The binder covers a largely helical surface of a phage regulatory protein from Zoogloeaceae. One helix presents small and aliphatic side chains among charged ones and runs into a short alanine-glycine loop, while a second helix alongside offers a more polar patch.

Target sequence: MVSATLTAARAAQHAQLIRQIHTAKRDLGLDDDTYRLTLARFAAGKTSSKDCSAAELHAVVEHFHDSGWPRAGGARQKPLSPRQKKMWALWQTLADQGKVRNRRMAGLLGWIAGQTDNQVQRLEWLTPAQEHTLIESLKQWEAR

The starting design is a 112-residue nanobody, numbered sequentially rather than by an antibody scheme: EVQLVESGGGLVQAGGSLRLSCVASGINFSINYMAWYRQPPGNERDWVATILRSTIYYADSVKGRFTVSRDNAKNTLYLQMNSLEPEDTATYYCWDILKRIWGQGTLVTVSS

Predicted structure:
Amino acid sequence: MVSATLTAARAAQHAQLIRQIHTAKRDLGLDDDTYRLTLARFAAGKTSSKDCSAAELHAVVEHFHDSGWPRAGGARQKPLSPRQKKMWALWQTLADQGKVRNRRMAGLLGWIAGQTDNQVQRLEWLTPAQEHTLIESLKQWEAR
Amino acid sequence: EVQLVESGGGLVQAGGSLRLSCVASGINFSINYMAWYRQPPGNERDWVATILRSTIYYADSVKGRFTVSRDNAKNTLYLQMNSLEPEDTATYYCWDILKRIWGQGTLVTVSS
Repeated sequence: MVSATLTAARAAQHAQLIRQIHTAKRDLGLDDDTYRLTLARFAAGKTSSKDCSAAELHAVVEHFHDSGWPRAGGARQKPLSPRQKKMWALWQTLADQGKVRNRRMAGLLGWIAGQTDNQVQRLEWLTPAQEHTLIESLKQWEAR
Repeated sequence: EVQLVESGGGLVQAGGSLRLSCVASGINFSINYMAWYRQPPGNERDWVATILRSTIYYADSVKGRFTVSRDNAKNTLYLQMNSLEPEDTATYYCWDILKRIWGQGTLVTVSS
């Protein structure tokens, strides 16, 4: 039995998540196509935030944090560089293709660790030469 | 410009099957990011399925009964509808997510 107080709290949480998602879209500079694809990727194909569950909206918020959207009151986080954004976009496409199981940043970092003999655990540790090599590898993988 | 044309609708008895087609044409076309929607008579459009390359999502009301497939050589998206029920009666539309283009629709009527 859900009380009126718990129902109001759930509705408030849902509304807060929608506001966060719209703020993140604006802060990250996402066009409508990228935004709608992001929703579909994390919300079982839904393309409007009003149709998404709170759990799905939370997954979208976490994806935006992976994409460089800062956390309030948390550890400092830098925006992704243009090359890092390219790698991230390629990773999302590979996940759409069913070629990678974890579309989250942990999945990409796990792959990068394997490619760099476990020397790189964060995107900002990559040298420009490493970024170039990894982007070309991702492009080749996407095209296969 | 991308154009979407649905076909395959018709009258079918409850329990029956239909396969809908959505033929897409246009310069730089891709059927990699598509959706199926339906609009029951007098109602708003309802989401049916979404296609993100190899990943396909279905609405709960159609899971296990409807299957999406495609033929990239023909630029055609398919919706196989099995175990049809009267509440599946609707005009069915395909939707291009990236270009935000609807097809003209194909009517499916399921009689009891």

All structures and binding effects here are model predictions, not experimental findings. Each variant is compared with the baseline, the best design up to that point.

## Variant 1: L52F and R100G

With L52F in CDR2 and R100G in CDR3, predicted binding decreases. The binder's L52 rests against target A40 and R41, while its R100 forms a salt bridge with target D32 but lies near the like-charged R36. The variant cannot be placed with confidence, and the two replacements cannot be judged separately.

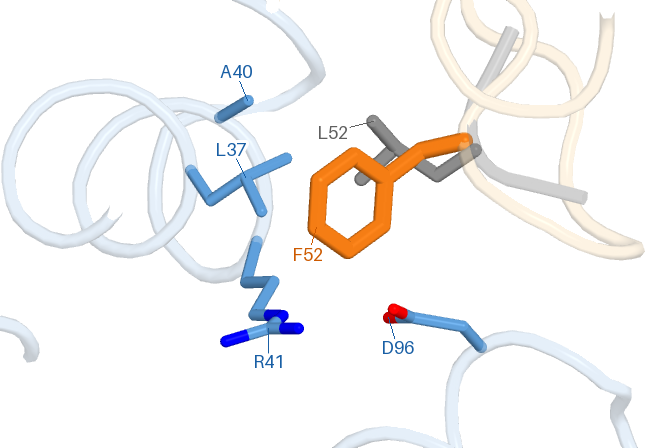
L52F laid onto the baseline pose, with the old side chain gray, the new one orange, and target L37, A40, R41 and D96 blue. In every panel, a dashed line is a polar contact in that particular model; the description keeps to bonds found in a majority of the models.

## Variant 2: L52R

The L52R variant, modelled with the target, appears to be a weaker binder. Again there is no reliable pose. A long, charged side chain is plausibly a poor substitute for leucine beside the methyl group of target A40 and the positive R41.

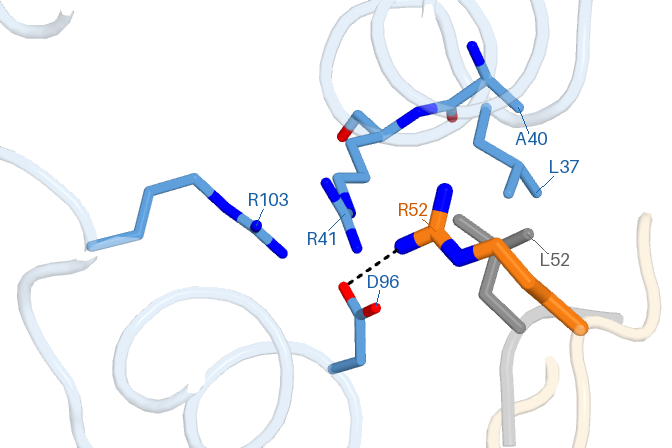
L52R with target L37, A40, R41, D96 and R103.

## Variant 3: S30N

S30N, in CDR1, brings a computed loss in affinity. The serine makes no consistent contact with the target, and the asparagine variant has no dependable pose, so the contacts offer no explanation.

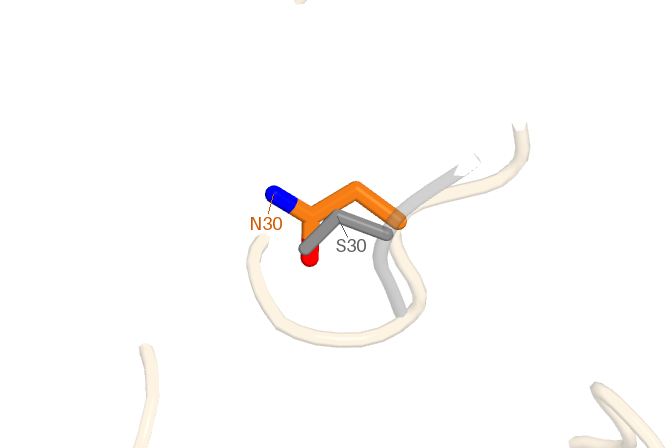
S30N, with no target residue near enough to draw.

## Variant 4: Y57N

With Y57N in CDR2, predicted binding goes down. The tyrosine lies against target A44 and G45, where minimal side chains leave the loop backbone accessible to a flat ring. Asparagine probably covers too little of it, though the variant's pose is too uncertain to tell.

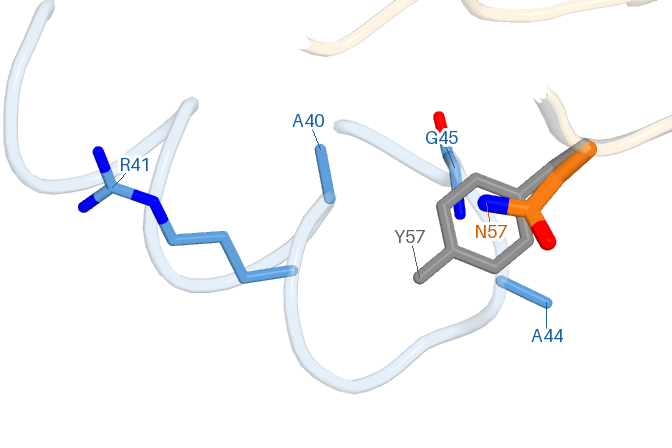
Y57N laid onto the baseline pose, with target A40, R41, A44 and G45.

## Variant 5: S54D

Predicted affinity is improved by S54D in CDR2, and this becomes the baseline. Both serine and aspartate make a main-chain hydrogen bond with target D96 and pack against Q97. The unchanged contacts leave the gain unexplained, although aspartate may help set the loop's turn.

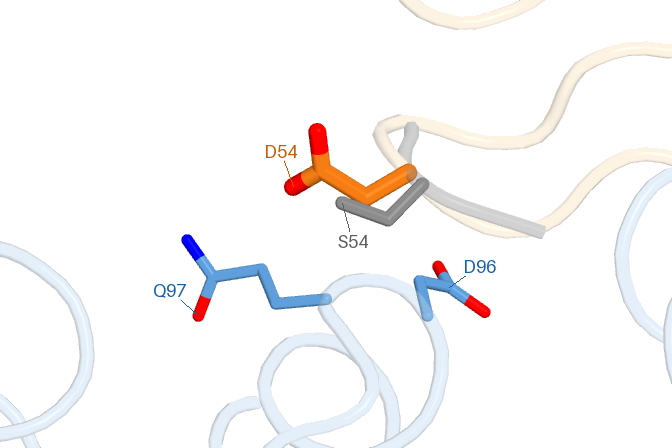
S54D with target D96 and Q97.

## Variant 6: Y57R

For Y57R, the computed change in binding is a decrease. In this baseline the tyrosine covers target A44 and G45 and hydrogen-bonds to the backbone of R41; arginine keeps only the A44 contact. Binder W47 and T50 gain hydrogen bonds to the A44 backbone, but binder I97 loses its bond to target R36. As with asparagine, the ring seems to be missed.

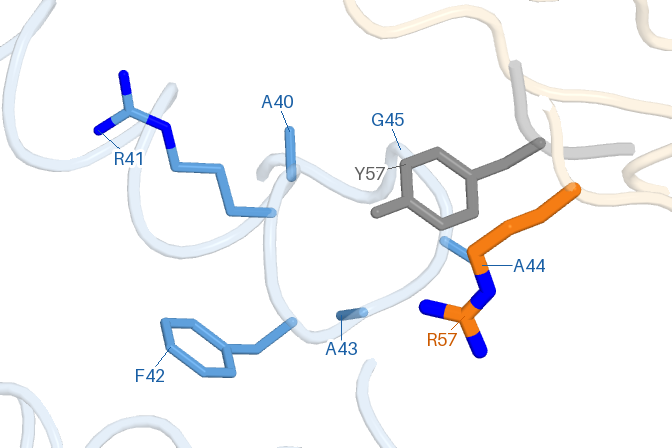
Y57R with the target stretch from A40 to G45.

## Variant 7: F29S and L98K

The variant combining F29S in CDR1 with L98K in CDR3 is modelled as a stronger binder, and both replacements are carried forward. Position 29 has no stable target contact before or after. Lysine at 98 packs against target D33 and L37 just as leucine does. Its charge may suit the acidic D33, but no salt bridge appears, and neither replacement can be credited alone.

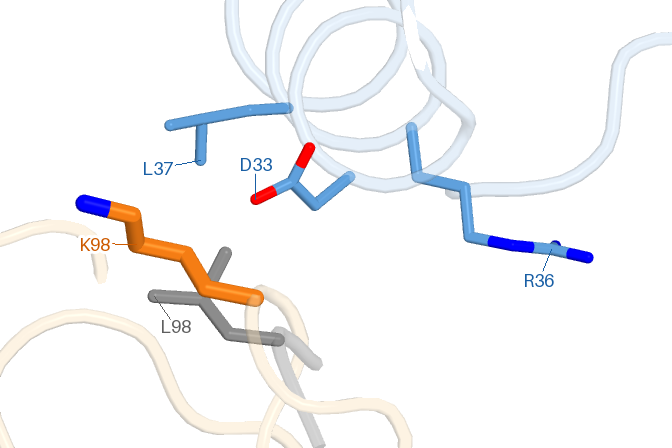
L98K with target D33, R36 and L37.

## Variant 8: D54S

D54S restores the original serine and gives a predicted loss in affinity. The main-chain bond to target D96 and the packing on Q97 both persist. The preference for aspartate thus holds in a second background, still without a contact to account for it.

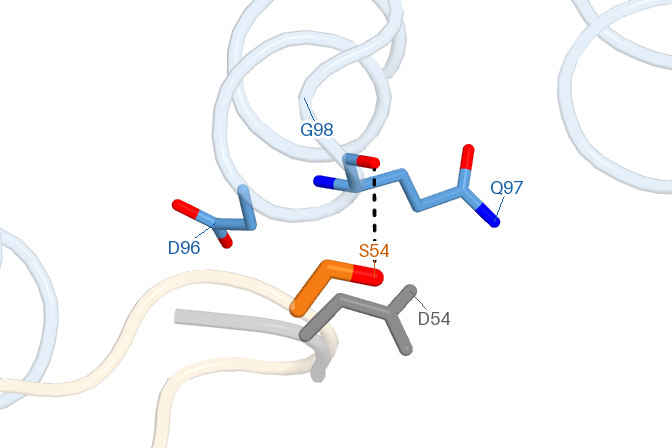
D54S with target D96, Q97 and G98.

## Variant 9: D54V

Modelled binding goes down with D54V. Valine retains the contacts with target D96 and Q97, but its neighbours suffer: binder R53 loses a salt bridge to target E142, and binder T55 a hydrogen bond to the D96 backbone. The branched side chain may distort the turn that positions them.

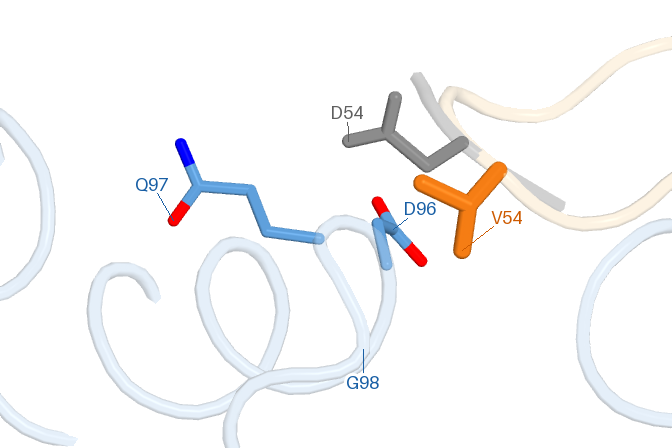
D54V with target D96, Q97 and G98.

## Variant 10: Y33K and T50A

Predicted affinity is severely compromised by Y33K and T50A together. In CDR1, Y33 bridges the target's helices, touching L37 and hydrogen-bonding to D96. In CDR2, T50 sits against target G45 and bonds to its backbone. Both hydroxyls are removed and no trustworthy pose emerges, so each replacement's share is unknown.

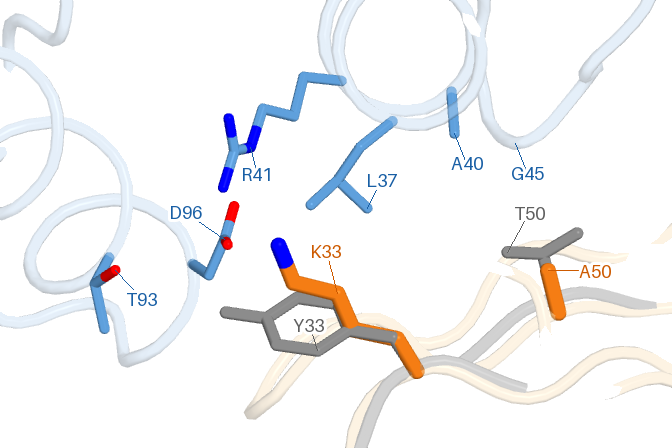
Y33K and T50A laid onto the baseline pose, with target L37, A40, R41, G45, T93 and D96.

## Variant 11: R100A

R100A produces a large increase in predicted binding and becomes the baseline. The salt bridge to target D32 disappears, and alanine only grazes R36, but binder I97 now packs against R36. Removing a bulky positive side chain may let CDR3 settle around that arginine, which would apparently be worth more than the ion pair.

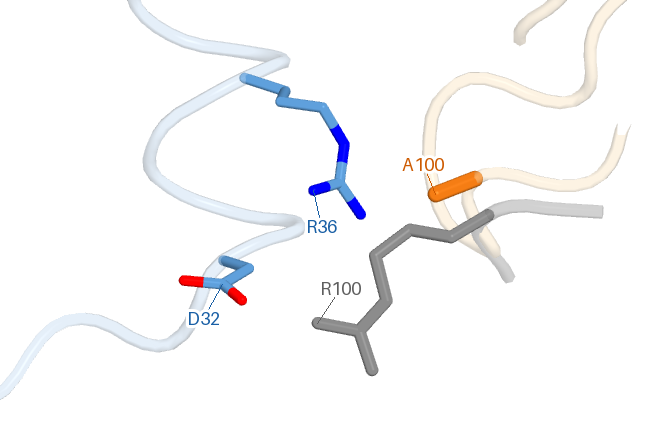
R100A with target D32 and R36.

## Variant 12: T55I

The T55I variant looks like a weaker binder in the model. This CDR2 threonine holds target D96 through two hydrogen bonds, one between main chains and another to the target's backbone. Isoleucine merely rests against D96, suggesting that nonpolar contact cannot stand in for those bonds.

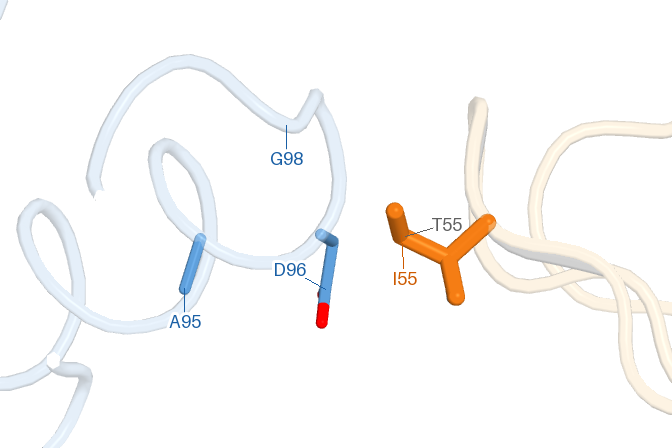
T55I with target A95, D96 and G98.

## Variant 13: L52S and Y57W

Together, L52S and Y57W bring a large computed loss in affinity, with no convincing pose. Serine offers little to fill the space leucine occupies among target A40, R41 and D96, while tryptophan puts a larger ring at A44 and G45. Either or both could be responsible.

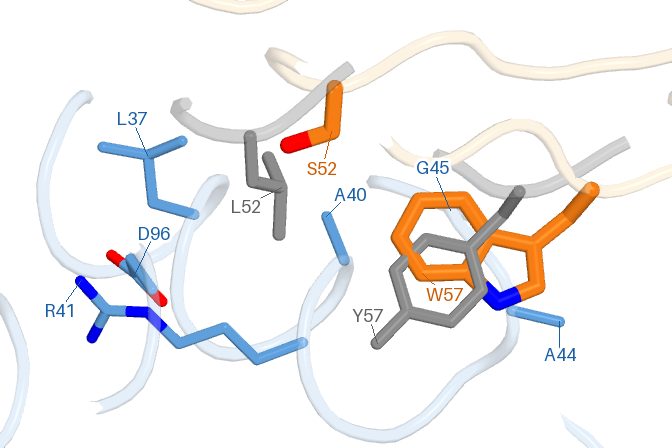
Y57W and L52S with target L37, A40, R41, A44, G45 and D96.

## Variant 14: L52Y

With L52Y, predicted binding goes down sharply. Tyrosine keeps leucine's contacts, reaches target L37, and hydrogen-bonds to R41 and D96. However, binder Y33 loses its hold on D96, and binder R53 comes off target T93. The ring seems to win contacts by crowding out its neighbours. Taken together, the variants at 52 suggest a pocket suited to a medium-sized aliphatic residue.

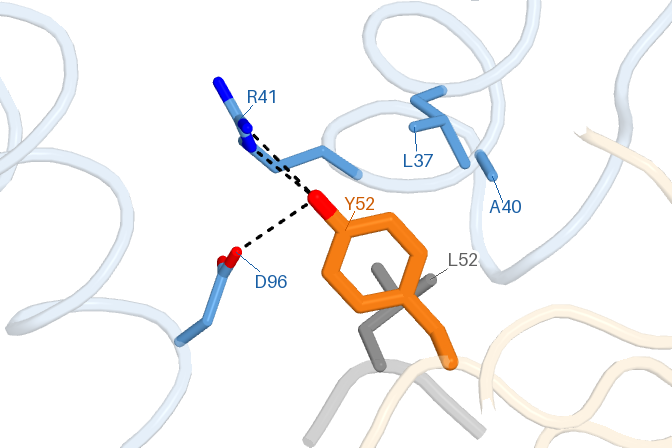
L52Y with target L37, A40, R41 and D96.

## Variant 15: I97E

Computed affinity is badly compromised by I97E in CDR3. Isoleucine nestles among target R36, L37 and T47, with its backbone hydrogen-bonded to R36. Glutamate might seem a natural partner for that arginine, but the variant finds no reliable pose. The likely cost is putting a charge where nonpolar packing is needed.

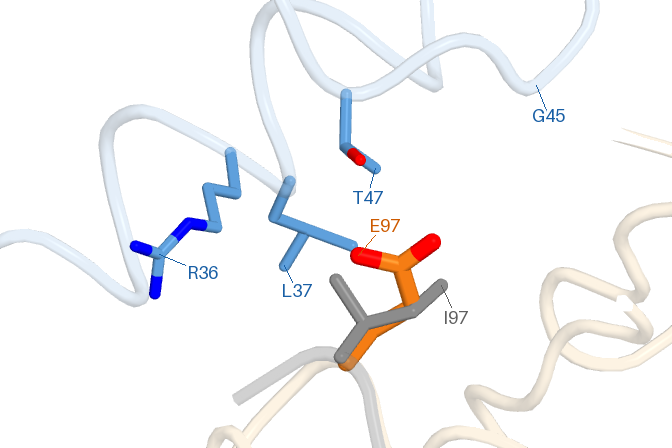
I97E with target R36, L37, G45 and T47.

## Variant 16: Y33F

For Y33F, the model gives a decrease in binding. Phenylalanine stays against target L37 but no longer touches or bonds to D96. Binder L52 also leaves D96, and binder R53 loses target Q97 and E142. Since only a hydroxyl is removed, that group appears to help hold the binder against the second helix.

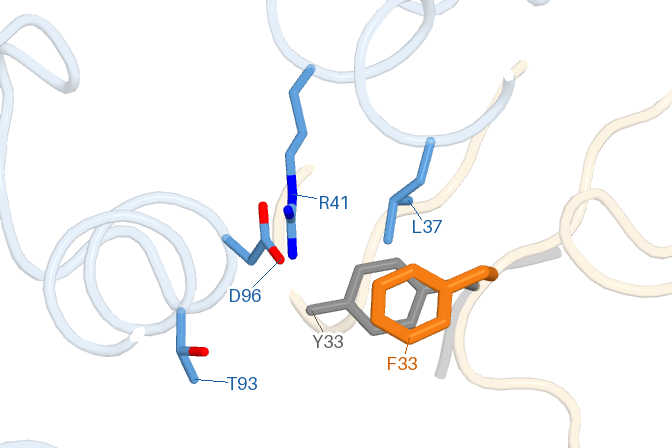
Y33F with target L37, R41, T93 and D96.

## What the target wants

The best design is variant 11, carrying F29S, S54D, L98K and R100A. It is predicted to bind far better than the start, with a confidently modelled interface.

Final sequence: EVQLVESGGGLVQAGGSLRLSCVASGINSSINYMAWYRQPPGNERDWVATILRDTIYYADSVKGRFTVSRDNAKNTLYLQMNSLEPEDTATYYCWDIKKAIWGQGTLVTVSS

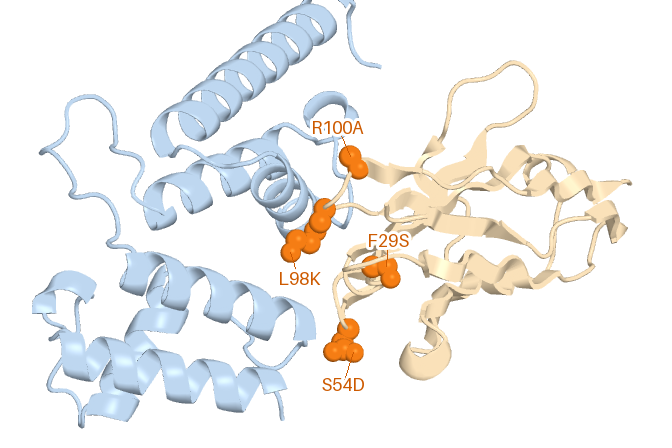
The final complex, with the target pale blue, the binder pale orange and the side chains that differ from the start as orange spheres.

Around target D96, the predictions favor a hydrogen-bonding network: tyrosine with its hydroxyl at binder position 33, aspartate at 54 and threonine at 55. Binder R53, never varied, extends this patch to target E142.

Along the first helix and its loop, they favor close fit: leucine at binder position 52 against target A40 and R41, tyrosine at 57 over A44 and G45, and isoleucine at 97 among R36, L37 and T47. Alanine is preferred to arginine at 100, near target R36. Lysine at 98 and threonine at 50 also belong to this interface, but neither position is tested alone.

The predictions argue against bulk at 52, charge at 52 or 97, losing the ring at 57, and nonpolar replacements at 33, 54 or 55. An added hydrogen bond or a retained salt bridge is no guarantee of better modelled binding when neighbouring contacts pay for it.